# A minibinder against a Bacillota 5'-deoxynucleotidase

The target is a 5'-deoxynucleotidase from Bacillota, possibly a single domain of it. The site combines helices and loops, with both charged and hydrophobic side chains.

Target sequence: MEPKEFLAFLARLEKLKCNTRHSWTSSGRHESVAEHSWRLAMLAMLLRDALPEVDMDKVLRMCLIHDVGEAATGDIPSFQKTDANEETERQAIAELLSPLPDGLRGELTALFAEMDALATPEARVYKALDKLEVVVQHNEAPLDTWLPLEYELNQTYGLPETAPFPPLAALREQARLDTLAKLAEKPGGC

Starting binder, 65 residues: GLSKEKEKEIREKLREILLKSDPEKTEKYYDEVMIFADSLKEAIDILRIYFAEEADYYSIKKLLQ

Predicted structure:
């Protein structure tokens, strides 16, 4: 890539720092998509030896790039990601990746396809970590930022995805206990 | 835009299906799930947690194709 094209690509990725999630940091600031993606990738790195039969370096790469589609589909609301809009998202991701060198473009394209199929252990671990990170982040956020729904959802979110992987299931159980402890501190919050 | 109108139409039809299945849970959770979820597919998966025995998921799947 020419340096100008490289920096233009980085500028598209910068949108992930600008886009916020329905999640807050412990300081009360809106969490960005990029911050979620960063700590999600850190989870994969820290768990590498806990899942020796899973290619955790691949999982780490999946985690890091999984929301890059928000940079590609910035005008498509997340609610509208149906099968027809997923084809549009795939086309937009392909356009985003088009200036990359062939080897890197091929690798990233294959990772997106594997994550979408959700069939390999790596893709399934990525999804489980994605949901676990959300639960952990909500536990760290001020309780007054929670939607009423989240009082119940944070206790169960990601249980089906983490259950097949004993180290993840153990972490998810601790996160559930932390949610219950947090809720016990709220007056009238049962 | 055009995608905004299509999203609104899908949301309204989805809400109608869920209201027939369980109006109390739909009134309580639907809008909040739509705020929480980062995709329609995830929103439907979350609604399965709260509507698993009462929702017509076959009709929901047909709506989304």
């Amino acid at each position: 890539m020419e340096p100008k094209e490289f920096l233009a690509f980085l500028a598209r990725l910068e949108k992930l720092k600008c886009n916020t999630r329905h999640s807050w940091t412990s300081s009360g600031r809106h969490e960005s998509v990029a911050e979620h993606s960063w700590r999600l990738a850190m989870l994969a790195m820290l768990l590498r030896d806990a899942l020796p039969e899973v290619d955790m370096d691949k999982v780490l790469r999946m985690c890091l790039i999984h929301d890059v589609g928000e940079a590609a589909t910035g005008d498509i609301p997340s609610f509208q990601k149906t099968d027809a809009n997923e084809e549009t998202e795939r086309q937009a991701i392909a356009e985003l990746l088009s200036p990359l060198p062939d080897g890197l473009r091929g690798e990233l394209t294959a990772l997106f396809a594997e994550m979408d199929a959700l069939a390999t252990p790596e893709a399934r671990v990525y999804k489980a970590l994605d949901k676990l990170e959300v639960v952990v982040q909500h536990n760290e956020a001020p309780l007054d930022t929670w939607l009423p729904l989240e009082y119940e959802l944070n206790q169960t979110y990601g249980l089906p995805e983490t259950a097949p992987f004993p180290p993840l299931a153990a972490l998810r159980e601790q996160a559930r206990l932390d949610t219950l402890a947090k809720l016990a501190e709220k007056p009238g919050g049962c | 835009g055009l995608s905004k109108e299509k999203e609104k139409e899908i949301r309204e039809k989805l809400r109608e299906i869920l209201l027939k299945s369980d109006p109390e849970k739909t009134e309580k959770y639907y809008d909040e799930v739509m705020i929480f979820a980062d995709s329609l597919k995830e929103a439907i998966d979350i609604l399965r947690i709260y509507f698993a025995e009462e929702a017509d998921y076959y009709s929901i799947k047909k709506l989304l194709q």

All structures and outcomes here are predictions, with no measurement behind them. Each candidate is compared with the template, the best design so far.

## The binder's helices and connecting loop

Does a candidate with Y29H in helix 2 and Y50F in helix 3 bind better or worse? Neither tyrosine has known contacts, because the starting binder cannot be placed reliably on the target. Predicted binding drops. The candidate's position is also uncertain, so contacts cannot explain why.

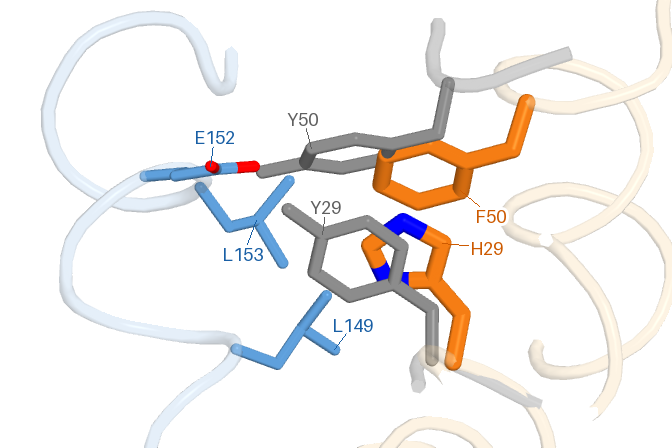
Y29H and Y50F are shown with target Leu149, Glu152 and Leu153, with old side chains gray, new ones orange and target residues blue. These views use one predicted model apiece and draw its polar contacts as dashes; the text follows the consensus of the predictions, so the two can differ.

How does affinity compare with K6R in helix 1, plus L40Q and E42N in helix 3? The original residues have no established partners. Predicted affinity is lower, again without a dependable model of the complex.

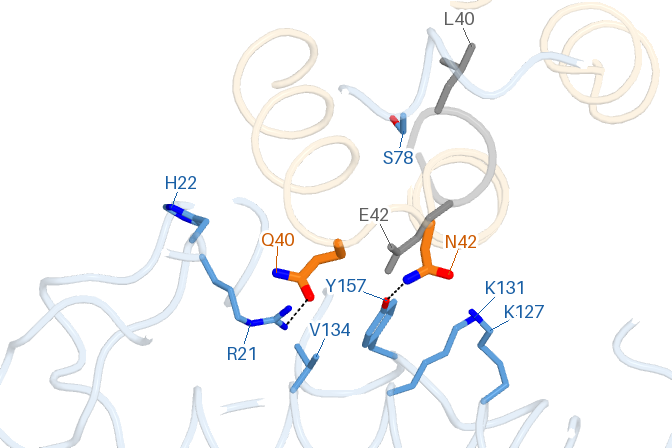
L40Q and E42N appear with target residues including Arg21, His22 and Tyr157.

What happens if E32V in helix 2 joins Y50R, replacing two residues of unknown role? Binding is expected to weaken. An acid and an aromatic ring are gone, but the pose remains too uncertain to blame either loss.

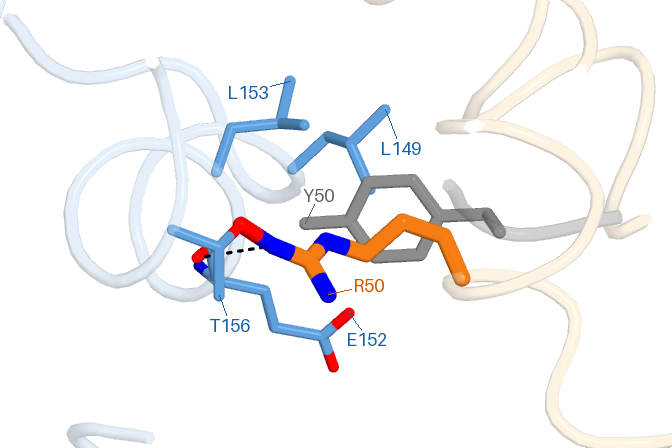
Y50R is shown with target Leu149, Glu152, Leu153 and Thr156.

Is affinity gained or lost with Y30D in helix 2 and S39D in the following loop, both without assigned contacts? The candidate loses predicted affinity. Where its added negative charges sit against the target is unresolved.

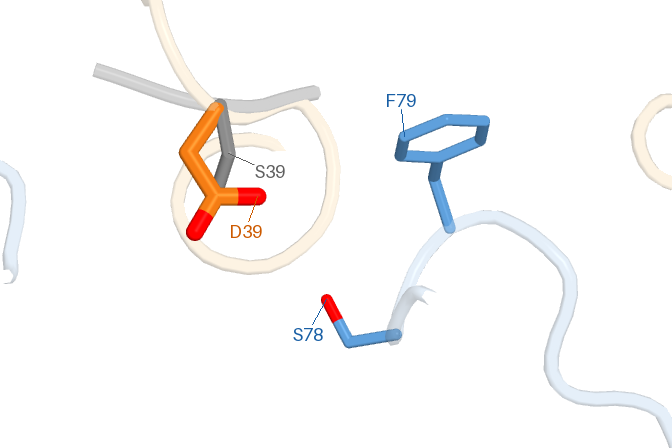
S39D appears with target Ser78 and Phe79, with the old binder laid onto the new pose.

Does binding improve with S39R, plus E42R and I49V in helix 3, where contacts are likewise unknown? No, the computed binding is worse. The more positive binder finds no reliable pose either, and the starting design remains the template.

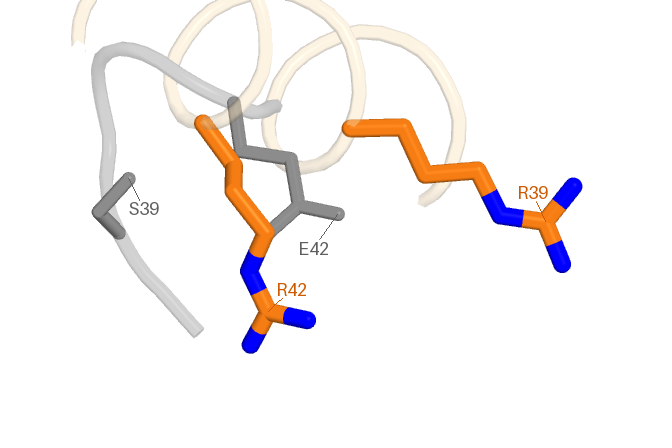
E42R and S39R are shown with the old binder laid onto the new pose and no target residue near enough to draw.

## The binder's first two helices and outlying loops

What do E7A in helix 1 and E32D in helix 2 do to the complex? Neither glutamate has a known partner. They strengthen it greatly in the prediction, and this candidate becomes the template.

A defined interface now appears. Binder Ala7 rests against target Asp83, while Asp32 contacts target Leu147 and Leu149 and hydrogen-bonds to the Leu149 backbone. Alanine may remove repulsion from Asp83, and the shorter aspartate may suit that backbone bond, but their contributions cannot be separated.

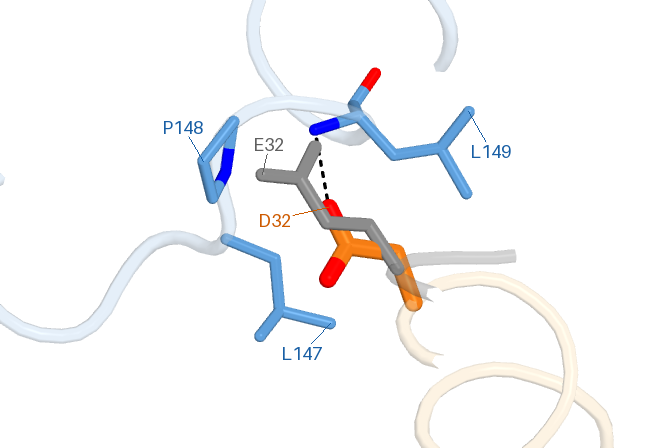
E32D is shown with target Leu147, Pro148 and Leu149.

Is binding better or worse with K4P in helix 1 and the loop substitutions A52K and E53V? Binder Lys4 grazes target Pro77 and Ser78, while Ala52 and Glu53 make no lasting contact. Predicted binding is far better, and all three substitutions enter the template.

Pro4 only brushes Pro77, and the new loop residues still lack steady partners. Elsewhere, binder Tyr29 gains contact with target Glu152, Ile46 meets Tyr157, and Tyr50 trades Leu149 for Leu153. The benefit may be indirect, through the seating of helices 2 and 3.

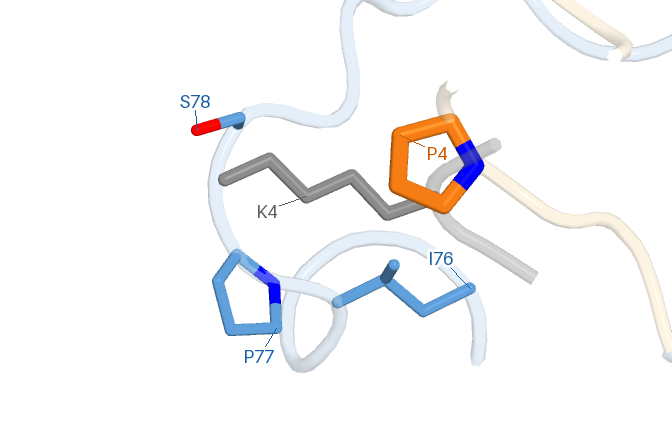
K4P appears with target Ile76, Pro77 and Ser78.

How does affinity compare with L2R, M34T and F51V? Binder Leu2, near the chain's start, skims target Asp83 and Thr88. Met34 in helix 2 lies against Thr82, and Phe51 in helix 3 covers Leu149, Glu152 and Leu153. Predicted affinity is lower.

Arg2 reaches Asn85 and makes a backbone hydrogen bond to Thr88, but Thr34 scarcely reaches Thr82 and Val51 loses steady contact. Binder Ile46 also leaves Tyr157. The lost hydrophobic packing plausibly outweighs the gains.

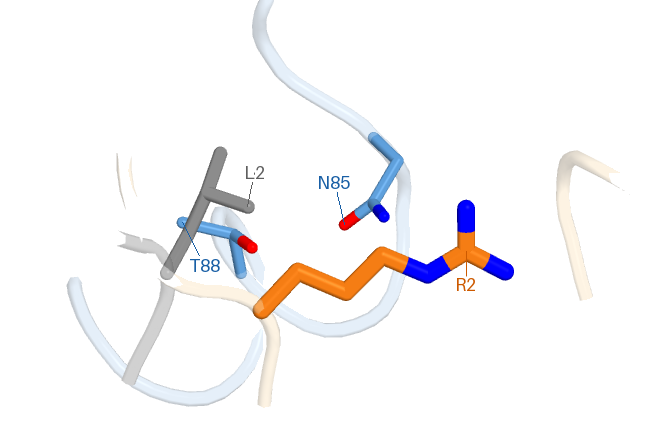
L2R is shown with target Asn85 and Thr88, with the old binder laid onto the new pose.

What happens with A7H, D32Y and V33I? Binder Ala7 touches target Asp83, Asp32 contacts Leu147 and hydrogen-bonds to Leu149, and Val33 also touches Leu149. Binding is expected to weaken sharply.

His7 and Ile33 keep those partners. Tyr32 adds contact with Pro148 but loses the backbone hydrogen bond, a possible cause of the decline. Binder Met34 also leaves Thr82, and Leu64 loses its backbone bond to Asn85.

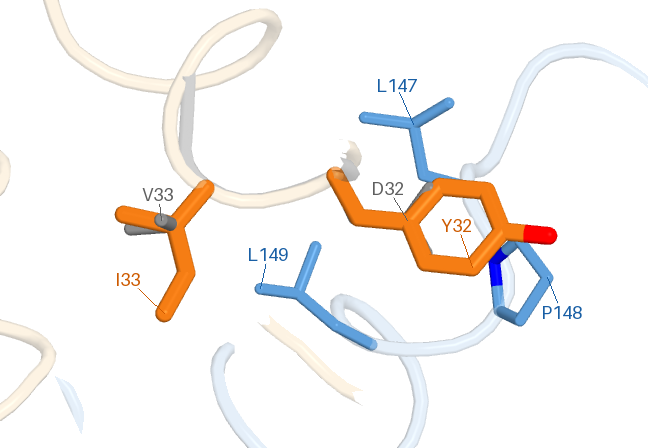
D32Y and V33I appear with target Leu147, Pro148 and Leu149.

## Around the target's Leu149 and Tyr157

Is affinity gained or lost with F36I and K41E? Binder Phe36, in helix 2, nestles among target Val134, Glu150, Leu153 and Tyr157, while Lys41 in helix 3 touches Glu86. Predicted affinity is lost.

Ile36 touches only His22 and Glu150, and Glu41 puts a negative charge beside Glu86. Poorer filling of the pocket and charge repulsion could both contribute.

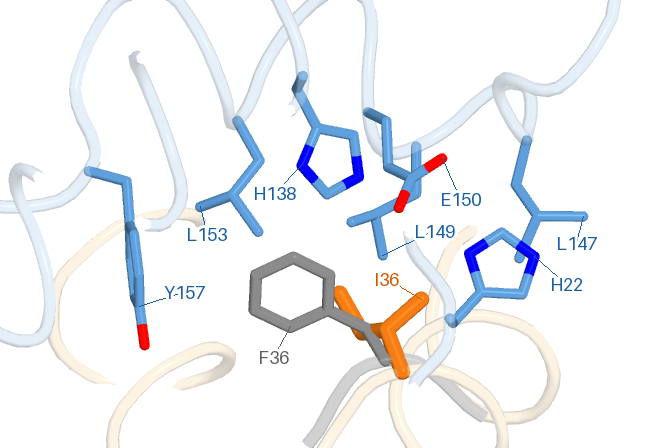
F36I is shown with target residues including His22, Glu150, Leu153 and Tyr157.

Do F36N and E42Q improve binding? Binder Phe36 fills that pocket, and Glu42 hydrogen-bonds to target Tyr157. No, predicted binding is far worse, and the pose becomes unreliable. Small, polar asparagine probably cannot replace the ring, although losing the charge at 42 may also matter.

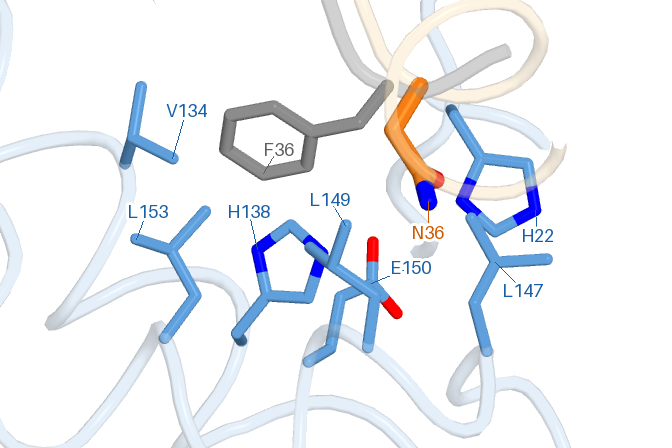
F36N appears with target residues including Val134, Glu150 and Leu153, with the variant laid onto the earlier design's pose.

What do the loop substitutions A37Y and Q65N do to the complex? Binder Ala37 lightly touches target Lys81 and Thr82, and the terminal Gln65 grazes Asn85. They weaken it greatly in the prediction, leaving no trustworthy pose. Tyrosine may be too bulky beside Phe36, but no contacts are available to confirm this.

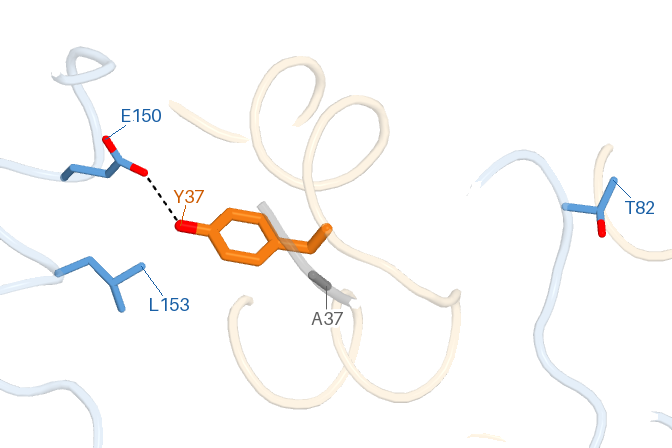
A37Y is shown with target Thr82, Glu150 and Leu153.

Is binding better or worse with P4L and D32W? Binder Pro4 brushes target Pro77, while Asp32 sits against Leu147 and bonds to the Leu149 backbone. Predicted binding drops.

Leu4 reaches Phe79 and Trp32 adds Pro148, and binder Arg11 and Met34 gain hydrogen bonds. However, the bond to Leu149 disappears, as do the salt bridge from binder Lys28 to Glu152 and Tyr29's contact with Leu149. As with tyrosine, extra bulk at 32 seems a poor exchange for a well-placed hydrogen bond.

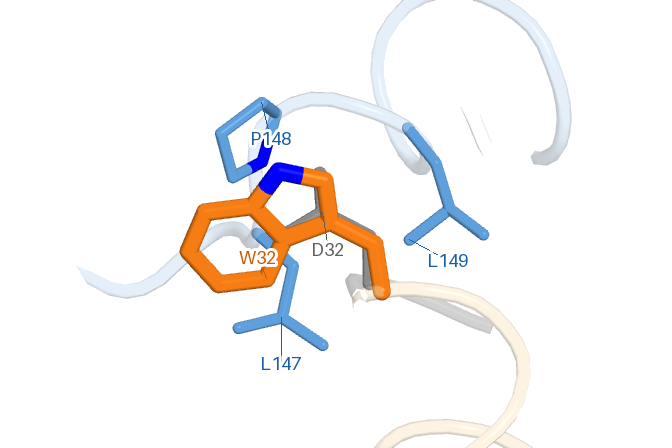
D32W appears with target Leu147, Pro148 and Leu149.

How does affinity compare with F36Y and Y50F? Binder Phe36 occupies its pocket. Tyr50 lies against target Leu153, Thr156, Tyr157 and Pro160, and hydrogen-bonds to Glu161 and the Gly158 backbone. Predicted affinity is much lower.

Tyr36 keeps the pocket contacts and adds Leu149. Phe50, lacking a hydroxyl, loses both hydrogen bonds and touches only Leu149 and Leu153. Binder Leu64 also loses its bond to Asn85. Removing the hydroxyl at 50 looks costly, but adding one at 36 may hurt too.

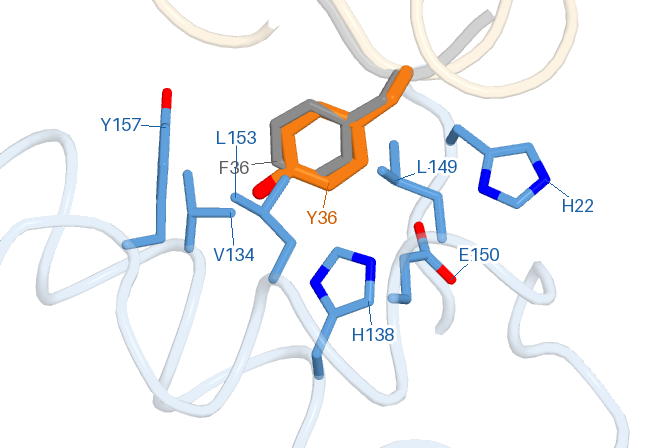
F36Y is shown with target residues including Val134, Leu149, Glu150 and Tyr157.

What happens when F36Y is paired with E42W? The template's Phe36 and Glu42 both meet target Tyr157, through packing and a hydrogen bond respectively. Binding is expected to weaken greatly.

The pose shifts. Trp42 still hydrogen-bonds to Tyr157, but Tyr36 loses that residue and Val134. Binder Lys41 gains a salt bridge to Glu86, while Ala7 and Arg11 part from Asp83. Both Tyr36 candidates fare badly, suggesting the pocket dislikes a hydroxyl, though neither tests it alone.

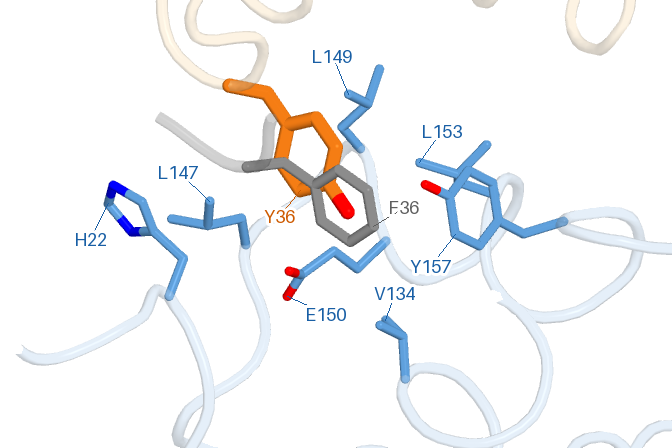
F36Y appears with target residues including Leu149, Glu150, Leu153 and Tyr157.

## The whole interface

The best design carries K4P, E7A, E32D, A52K and E53V. It has a confidently modelled interface and far better predicted binding than the start.

Final sequence: GLSPEKAKEIREKLREILLKSDPEKTEKYYDDVMIFADSLKEAIDILRIYFKVEADYYSIKKLLQ

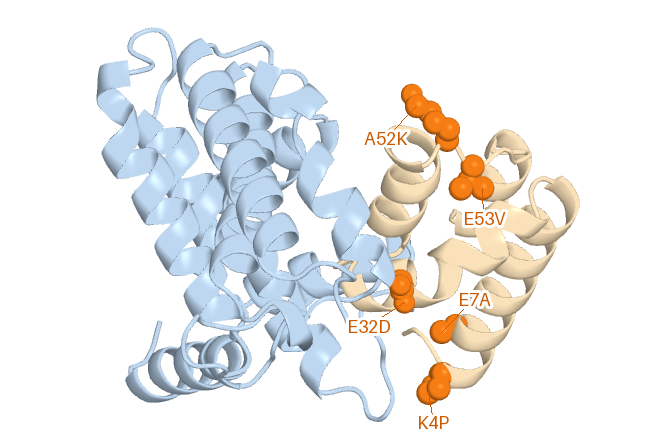
The final complex shows the target in pale blue and the binder in pale orange, with side chains that differ from the start as orange spheres.

The predictions favor hydrophobic coverage of target Leu149, Leu153 and Tyr157, with phenylalanines at binder positions 36 and 51, supported by Tyr29, Val33 and Ile46. Precise polar contacts border this patch: a short acid at 32 for the Leu149 backbone, Tyr50's hydroxyl for Gly158 and Glu161, Glu42 for Tyr157, and Lys28 for Glu152.

Along the target loop containing Thr82 and Asp83, the favored binder offers Met34, a small Ala7 and a positive Arg11. Binder Asp38 forms salt bridges with target Arg21 and Lys81, despite lying near the acidic Asp67 and Glu70.

The predictions argue against bulky rings at 32 or 37, smaller or more polar residues at 36, shrinking 34 or 51, removing Tyr50's hydroxyl, and placing acids opposite target Asp83 or Glu86. Every candidate combines substitutions, so each of these preferences remains an inference.